Minibinder replacements against a Clostridium DUF3783 protein

The target is a DUF3783 domain-containing protein from Clostridium.

Target sequence: MNSKRLLLVYGLTKEEKDFLSISRIEYIDIKPDMASCKIADIINGKAHMGTVTKLPDEKVILMDGYNQNEIMNMVKLIRAGIGKTPILAAVTENSSKWSFNYLLNHLVEEREWYRNNSKK

Starting binder: MSEIEYYAEKYRKYLEEQYDYFREEAREILREQLSKLGPSEEDLEEAIQAMMLQKVDAMIENEVEAFREKLEKELQ

All structures here are computed rather than measured, as is every verdict on whether a replacement strengthens, weakens or maintains binding.

1. A50L, in binder helix 3, gives much lower predicted affinity than the starting design. A50 rests against target L88, and its backbone hydrogen-bonds to that of target A90. The leucine candidate has no reliable bound position. With the two backbones so close, there is probably too little room for the larger side chain.

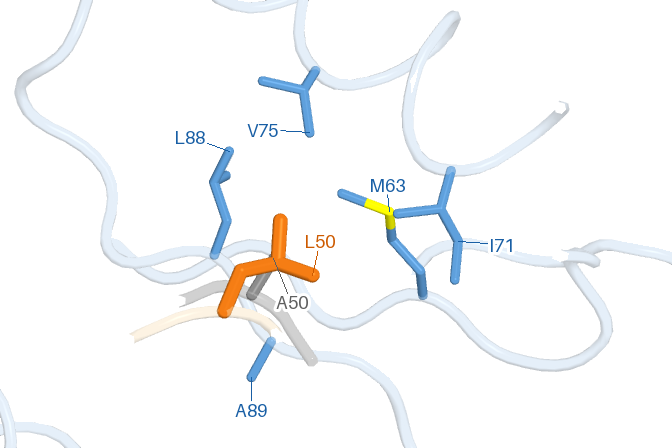
A50L is shown with the old side chain in gray, the new one in orange, and target M63, I71, V75, L88 and A89 in blue. Dashes in these pictures mark polar contacts in a single prediction; the text follows the consensus of the predictions, so the two can differ.

2. E16S in helix 1 and Q49L in helix 3 together come out far behind the start in the prediction. E16 only grazes target N94, while Q49 lies against target Y114. The candidate cannot be placed with confidence. Losing the polar amide beside the tyrosine may matter, but the two replacements are not separated.

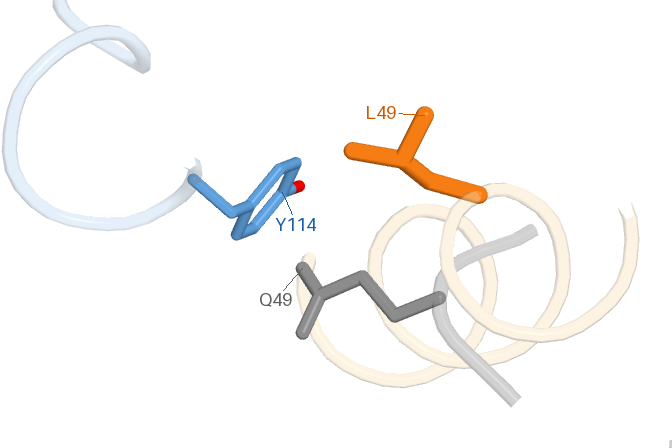
Q49L is shown beside target Y114.

3. R23K in helix 2, paired with Q49H, is predicted to impair binding relative to the start. R23 forms a salt bridge with target E110 and leans on target W113. Lysine keeps the charge but lacks arginine's flat guanidinium group, and histidine puts a rigid ring where glutamine meets target Y114. Either could be responsible, and the modelled complex is too uncertain to say which.

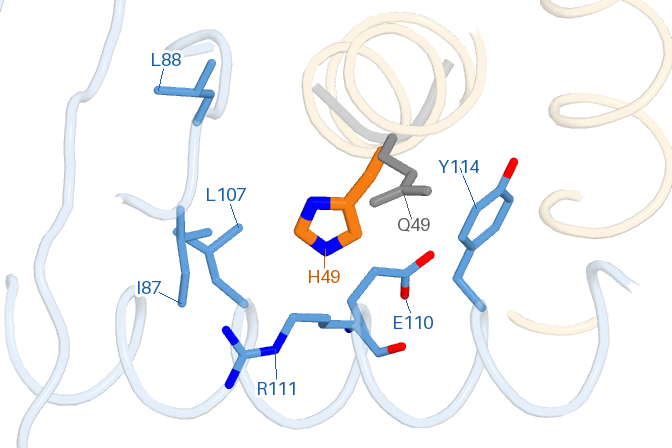
Q49H is shown among target L88, L107, E110, R111 and Y114.

4. With E42I and M51Q, both in helix 3, predicted affinity is far lower than at the start. No dependable binding geometry emerges. Isoleucine cannot keep the salt bridge from E42 to target K84, and glutamine brings a polar group to where M51 touches target Q68 and I71. Both are plausible costs.

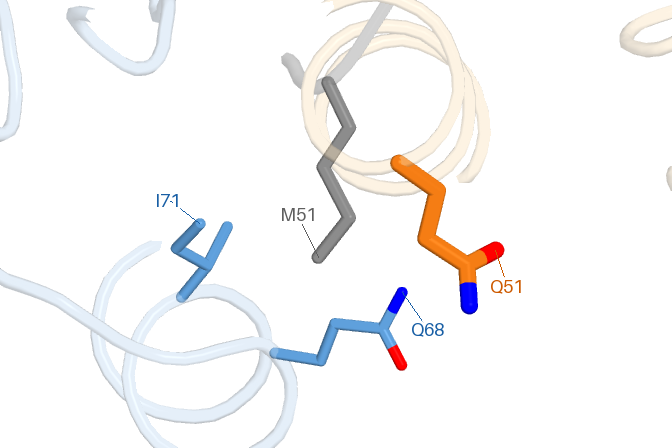
M51Q is overlaid on the earlier design's pose, near target Q68 and I71.

5. The neighboring helix 3 replacements M51F and M52L are predicted to impair binding greatly, so the starting design remains the current lead. M51 fits against target Q68 and I71, whereas M52 only brushes target E110 and Y114. A stiff ring may not fit where flexible methionine does, though the candidate's placement is unresolved and the leucine could also contribute.

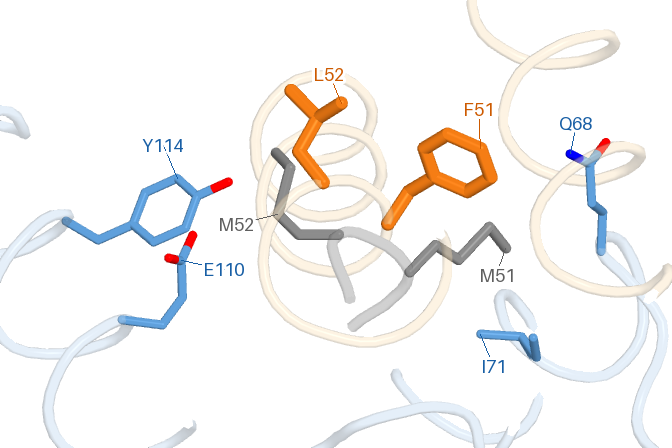
M51F and M52L are laid onto the earlier pose, with target Q68, I71, E110 and Y114.

6. A50I comes out behind the current lead in the prediction. Like leucine, isoleucine leaves the binder without a convincing position on the target. Two larger hydrophobic residues have now each lost ground alone, suggesting that the spot beside target L88 and A90 suits a small side chain.

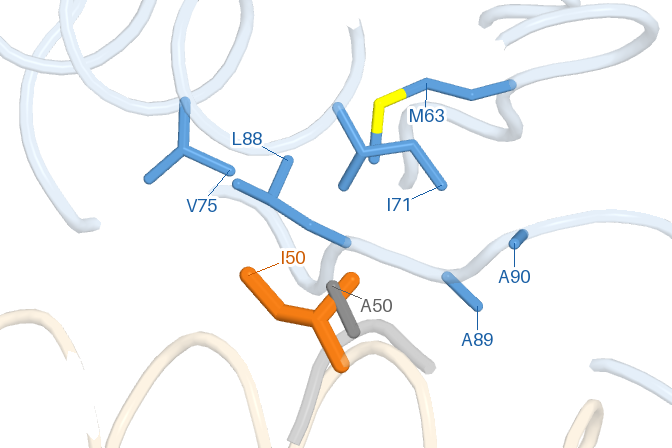
A50I is shown with target M63, I71, V75, L88, A89 and A90.

7. L37M in helix 2, with Q54K and D57R in helix 3, gives higher predicted affinity, and all three are carried forward in the current lead. L37 scarcely reaches target N69 and M72, while the longer methionine settles against both. K54 retains the glutamine's contacts with target A90 and T92 and adds a hydrogen bond to the backbone of target Y66, a natural role for lysine's long reach and terminal amine. R57 lies against target W98, giving up the aspartate's hydrogen bond to target T92 and contact with target N94. This candidate alone cannot apportion the gain.

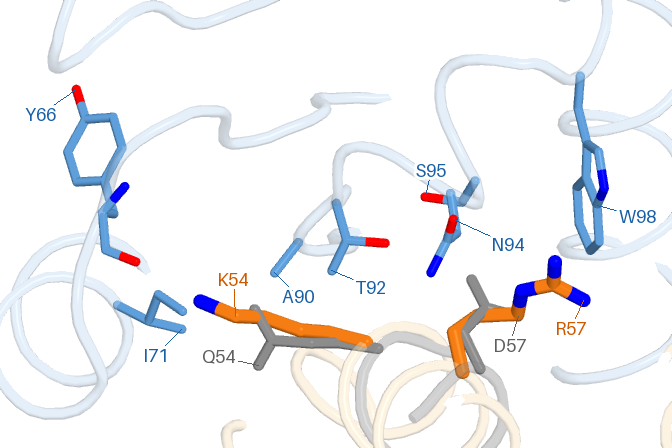
Q54K and D57R are shown with target Y66, A90, T92, N94 and W98.

8. L34G in helix 2, combined with E42L and L53E in helix 3, falls far behind the current lead in the prediction. The bound arrangement is uncertain, and each replacement has a possible cost. Glycine removes the side chain covering target Q68 and M72, leucine cannot form a salt bridge with target K84, and glutamate puts a charge where L53 meets the rings of target W98 and H106.

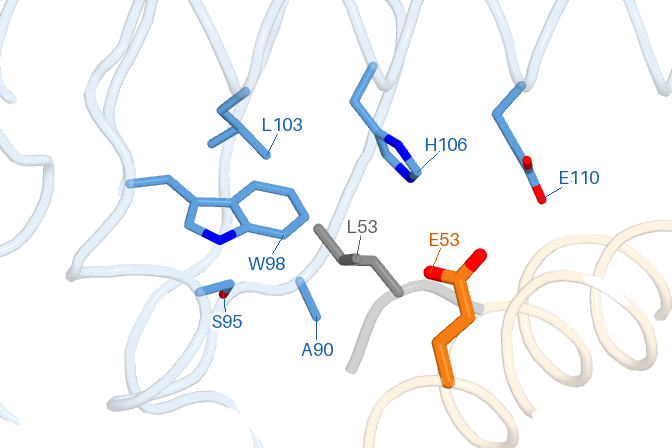
L53E is superimposed on the earlier pose, among target W98, L103, H106 and E110.

9. L34H alone makes predicted affinity much lower. Leucine offers a nonpolar surface to target Q68 and M72, and the histidine candidate yields no trustworthy complex. A flat, polar ring is probably a poor substitute against the target's methionine.

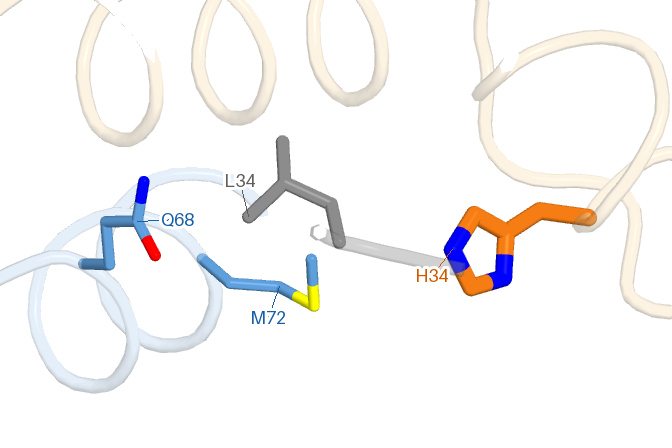
L34H is overlaid on the earlier pose, beside target Q68 and M72.

10. K54Q, which restores the starting residue, is predicted to impair binding. Glutamine still touches target T92 but loses the hydrogen bond to the target Y66 backbone and the contact with target A90. Elsewhere, binder Y19 loses its packing against target H106 and E110. The reversal isolates K54 as useful in the current lead, plausibly through that hydrogen bond, and the lysine stays.

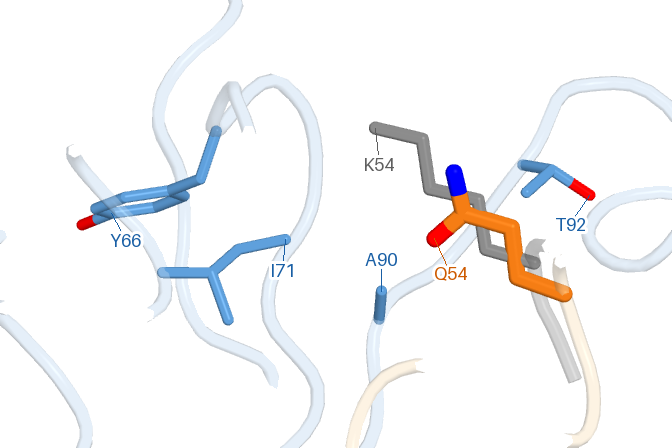
K54Q is shown with target Y66, I71, A90 and T92.

11. R27M and L30K in helix 2, together with E46N in helix 3, come out far behind in the prediction. In the current lead, R27 and L30 make only glancing contact with target Y114 and Q68, respectively, while E46 touches target V75 and forms a salt bridge with target R79. All three replacements alter charge, and without a credible bound structure the loss cannot be traced to any one.

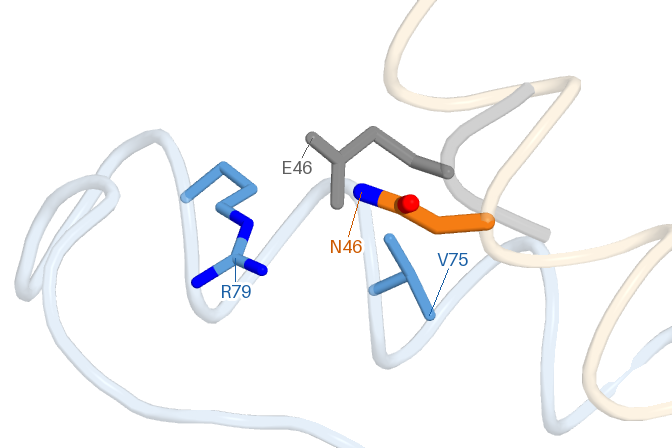
E46N is laid onto the earlier pose, near target V75 and R79.

12. Q18H, in a binder loop, and R27V give much higher predicted affinity, and this candidate becomes the current lead. Position 18 has no persistent target contact before or after. Where R27 only skims target Y114, V27 nestles against both target W113 and Y114. Binder R23, E24 and I48 gain packing against target E110, W113 and Y114, respectively, while binder Q33 loses a hydrogen bond to target Q68. A compact nonpolar residue may let the helices close around the two aromatic rings, although a contribution from Q18H is not excluded.

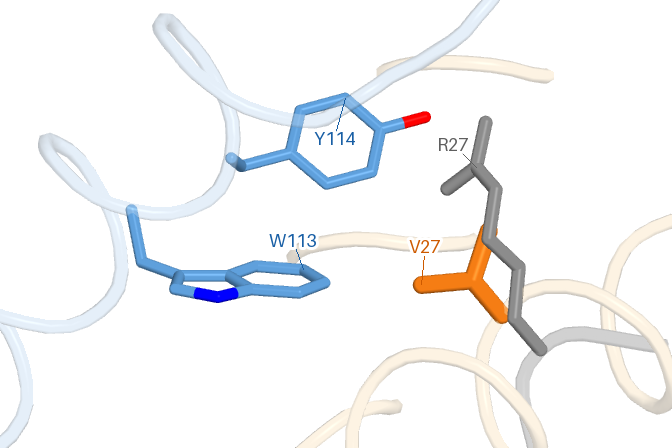
R27V is shown beside target W113 and Y114.

13. E45K, in helix 3, is predicted to impair binding severely. E45 hydrogen-bonds to target Y114, and the lysine candidate has no well-defined placement. A carboxylate can accept a hydrogen bond from the tyrosine hydroxyl and a charged amine cannot, which may explain the loss along with the charge reversal itself.

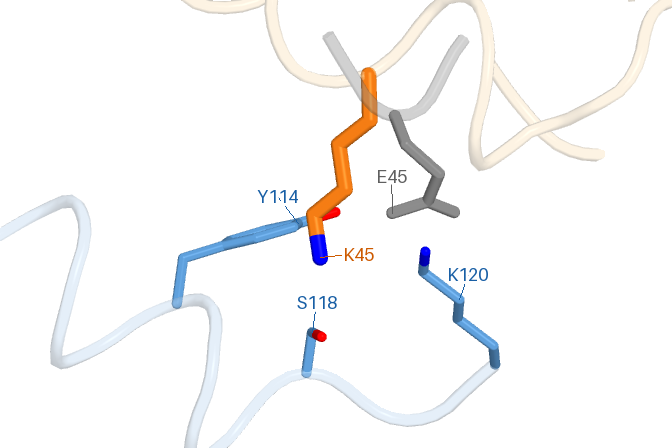
E45K is superimposed on the earlier pose, with target Y114, S118 and K120.

14. Predicted affinity is far lower with E24D in helix 2 plus E42K and E45Y. In the current lead, E24 touches target W113, E42 forms salt bridges with target R79 and K84, and E45 bonds to target Y114. The new contacts cannot be read reliably. Lysine facing two positive residues is a likely liability, but the shorter aspartate and bulky tyrosine may also cost something.

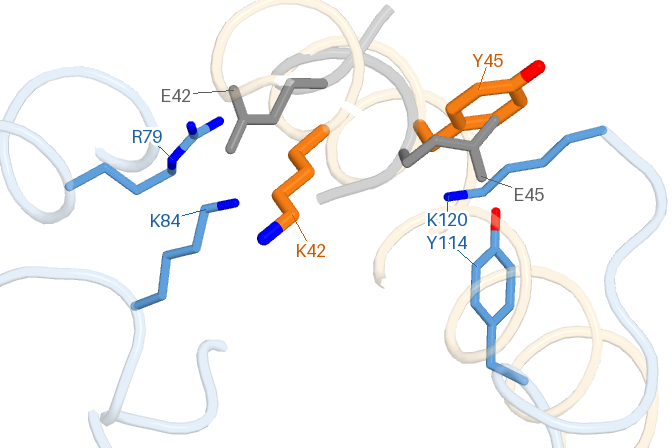
E45Y and E42K are overlaid on the earlier pose, with target R79, K84, Y114 and K120.

15. E46A comes out ahead in the prediction and joins the current lead. Alanine gives up the salt bridge to target R79 but still touches that residue. Binder E45 and L53 gain packing against target Y114 and H106, respectively, and binder R57 gains a hydrogen bond to target N94. Binder Y19 loses its hydrogen bond to target H106, and binder R23 and M52 lose packing against target E110 and W113, respectively. These exchanges do not clearly explain the gain. Alanine may help by favoring the helix or by easing repulsion among the binder's nearby acidic residues.

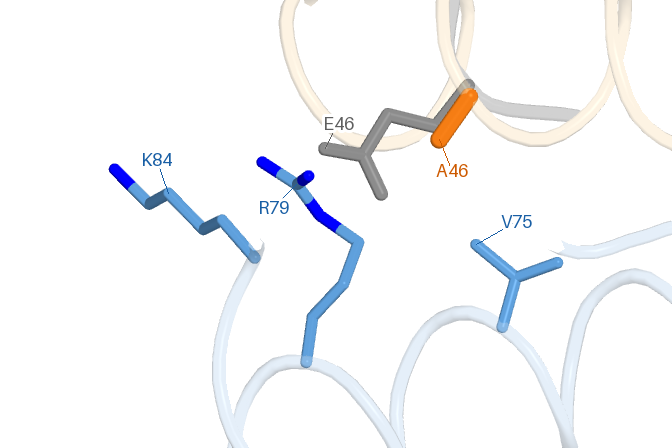
E46A is shown with target V75, R79 and K84.

16. E42A gives lower predicted affinity than the current lead. The salt bridges to target R79 and K84 disappear, leaving only a faint contact with the arginine. Unlike the glutamate one turn away at binder position 46, this one appears worth keeping opposite the target's positive patch.

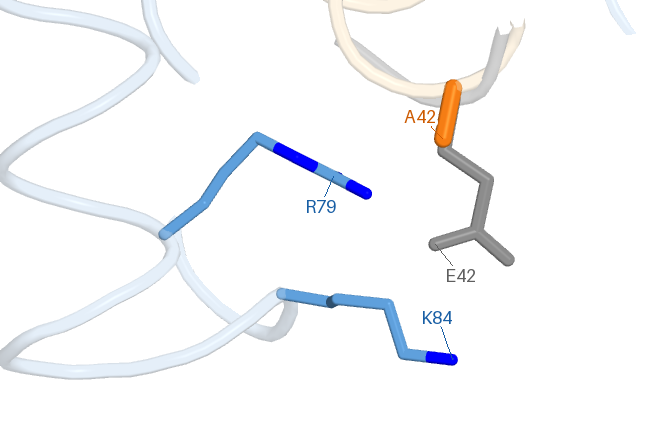
E42A is shown beside target R79 and K84.

17. D43T, in helix 3, is predicted to impair binding by a large margin. D43 lies against target K76 and forms a salt bridge with target R79, whereas threonine touches target M72 instead. Binder Y19, E45 and A46 also lose packing against target E110, Y114 and R79, respectively. The spread of these losses suggests that the aspartate helps seat the whole binder.

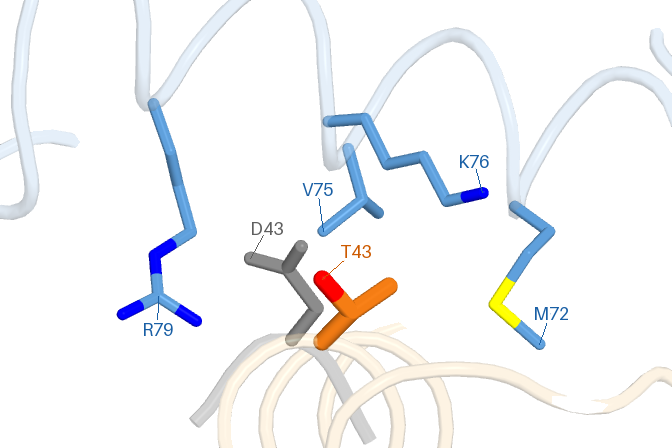
D43T is shown with target M72, V75, K76 and R79.

18. R31W and Q33S in helix 2, along with M52R, land far behind in the prediction. In the current lead, R31 hydrogen-bonds to target Y114, Q33 hardly meets target Q68, and M52 rests on target E110. The candidate's position is unresolved. Trading a hydrogen-bonding arginine for a bulky indole could be disruptive, but none of these replacements is tested alone.

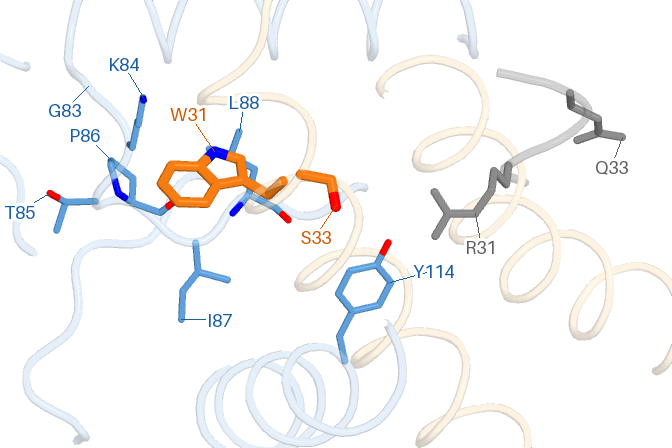
R31W and Q33S are laid onto the earlier pose, with target G83 through L88 and Y114.

19. V27F, with A47L and I48L in helix 3, gives much lower predicted affinity and is not kept. F27 still contacts target W113 and Y114, L48 still meets target Y114, and L47 reaches target V75 as well as M72. Binder E16 gains contact with target N94, and binder K54 with target I71 and A90. However, binder R31 loses its hydrogen bond to target Y114, and binder L34 loses contact with target Q68 and M72. The added bulk may wedge helix 2 away from the target, outweighing the new contacts.

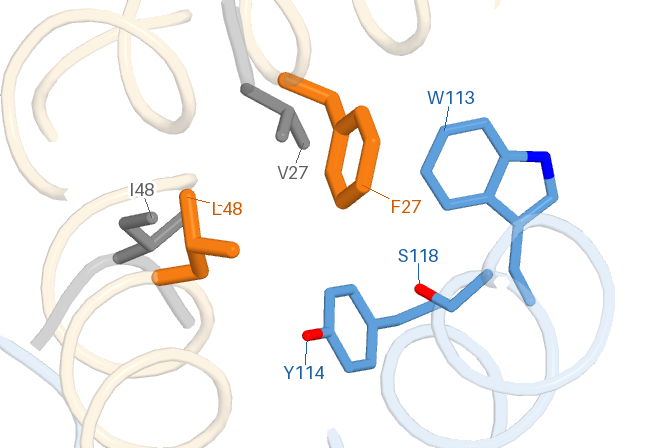
V27F and I48L are shown with target W113, Y114 and S118.

The best design overall is candidate 15, which carries Q18H, R27V, L37M, E46A, Q54K and D57R. Its predicted affinity is much higher than that of the start, and its interface is modelled with confidence.

Final binder: MSEIEYYAEKYRKYLEEHYDYFREEAVEILREQLSKMGPSEEDLEAAIQAMMLKKVRAMIENEVEAFREKLEKELQ

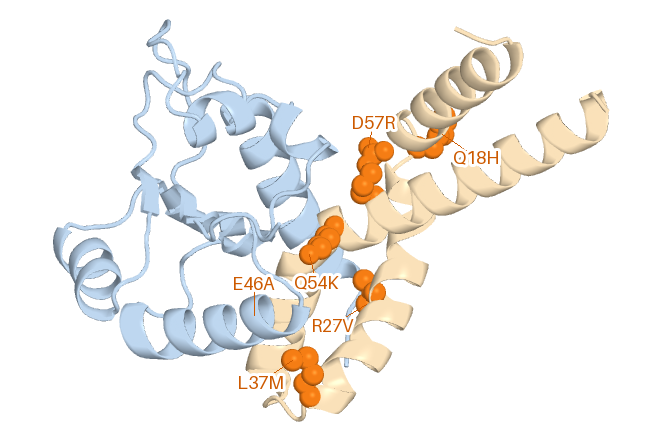
The final complex is shown with the target in pale blue, the binder in pale orange, and side chains that differ from the start as orange spheres.

The predictions favor a binder whose helices 2 and 3 fit closely against this target. At the center, binder position 50 does best as alanine, with its backbone bonded to target A90. Around target M72 and I71, the favored design offers nonpolar L34, M37, A47 and M51, with the most direct evidence for L34. Binder K54 supplies a long hydrogen-bond donor for the target Y66 backbone, and binder L53 covers target W98 and H106.

Around target W113 and Y114, the favored design combines nonpolar V27 and I48 with hydrogen bonds from E45 and R31, while binder Y19 and R23 engage target E110 nearby. Of these, only E45 is tested alone. Opposite target K76, R79 and K84, the predictions favor acidic residues at binder positions 42 and 43, but alanine over glutamate at 46.

They disfavor enlarging binder position 50, placing a polar ring at 34, shortening K54 to glutamine, removing the charge at 42 or 43, reversing it at 45, and combining bulkier residues at 27 and 47 with I48L.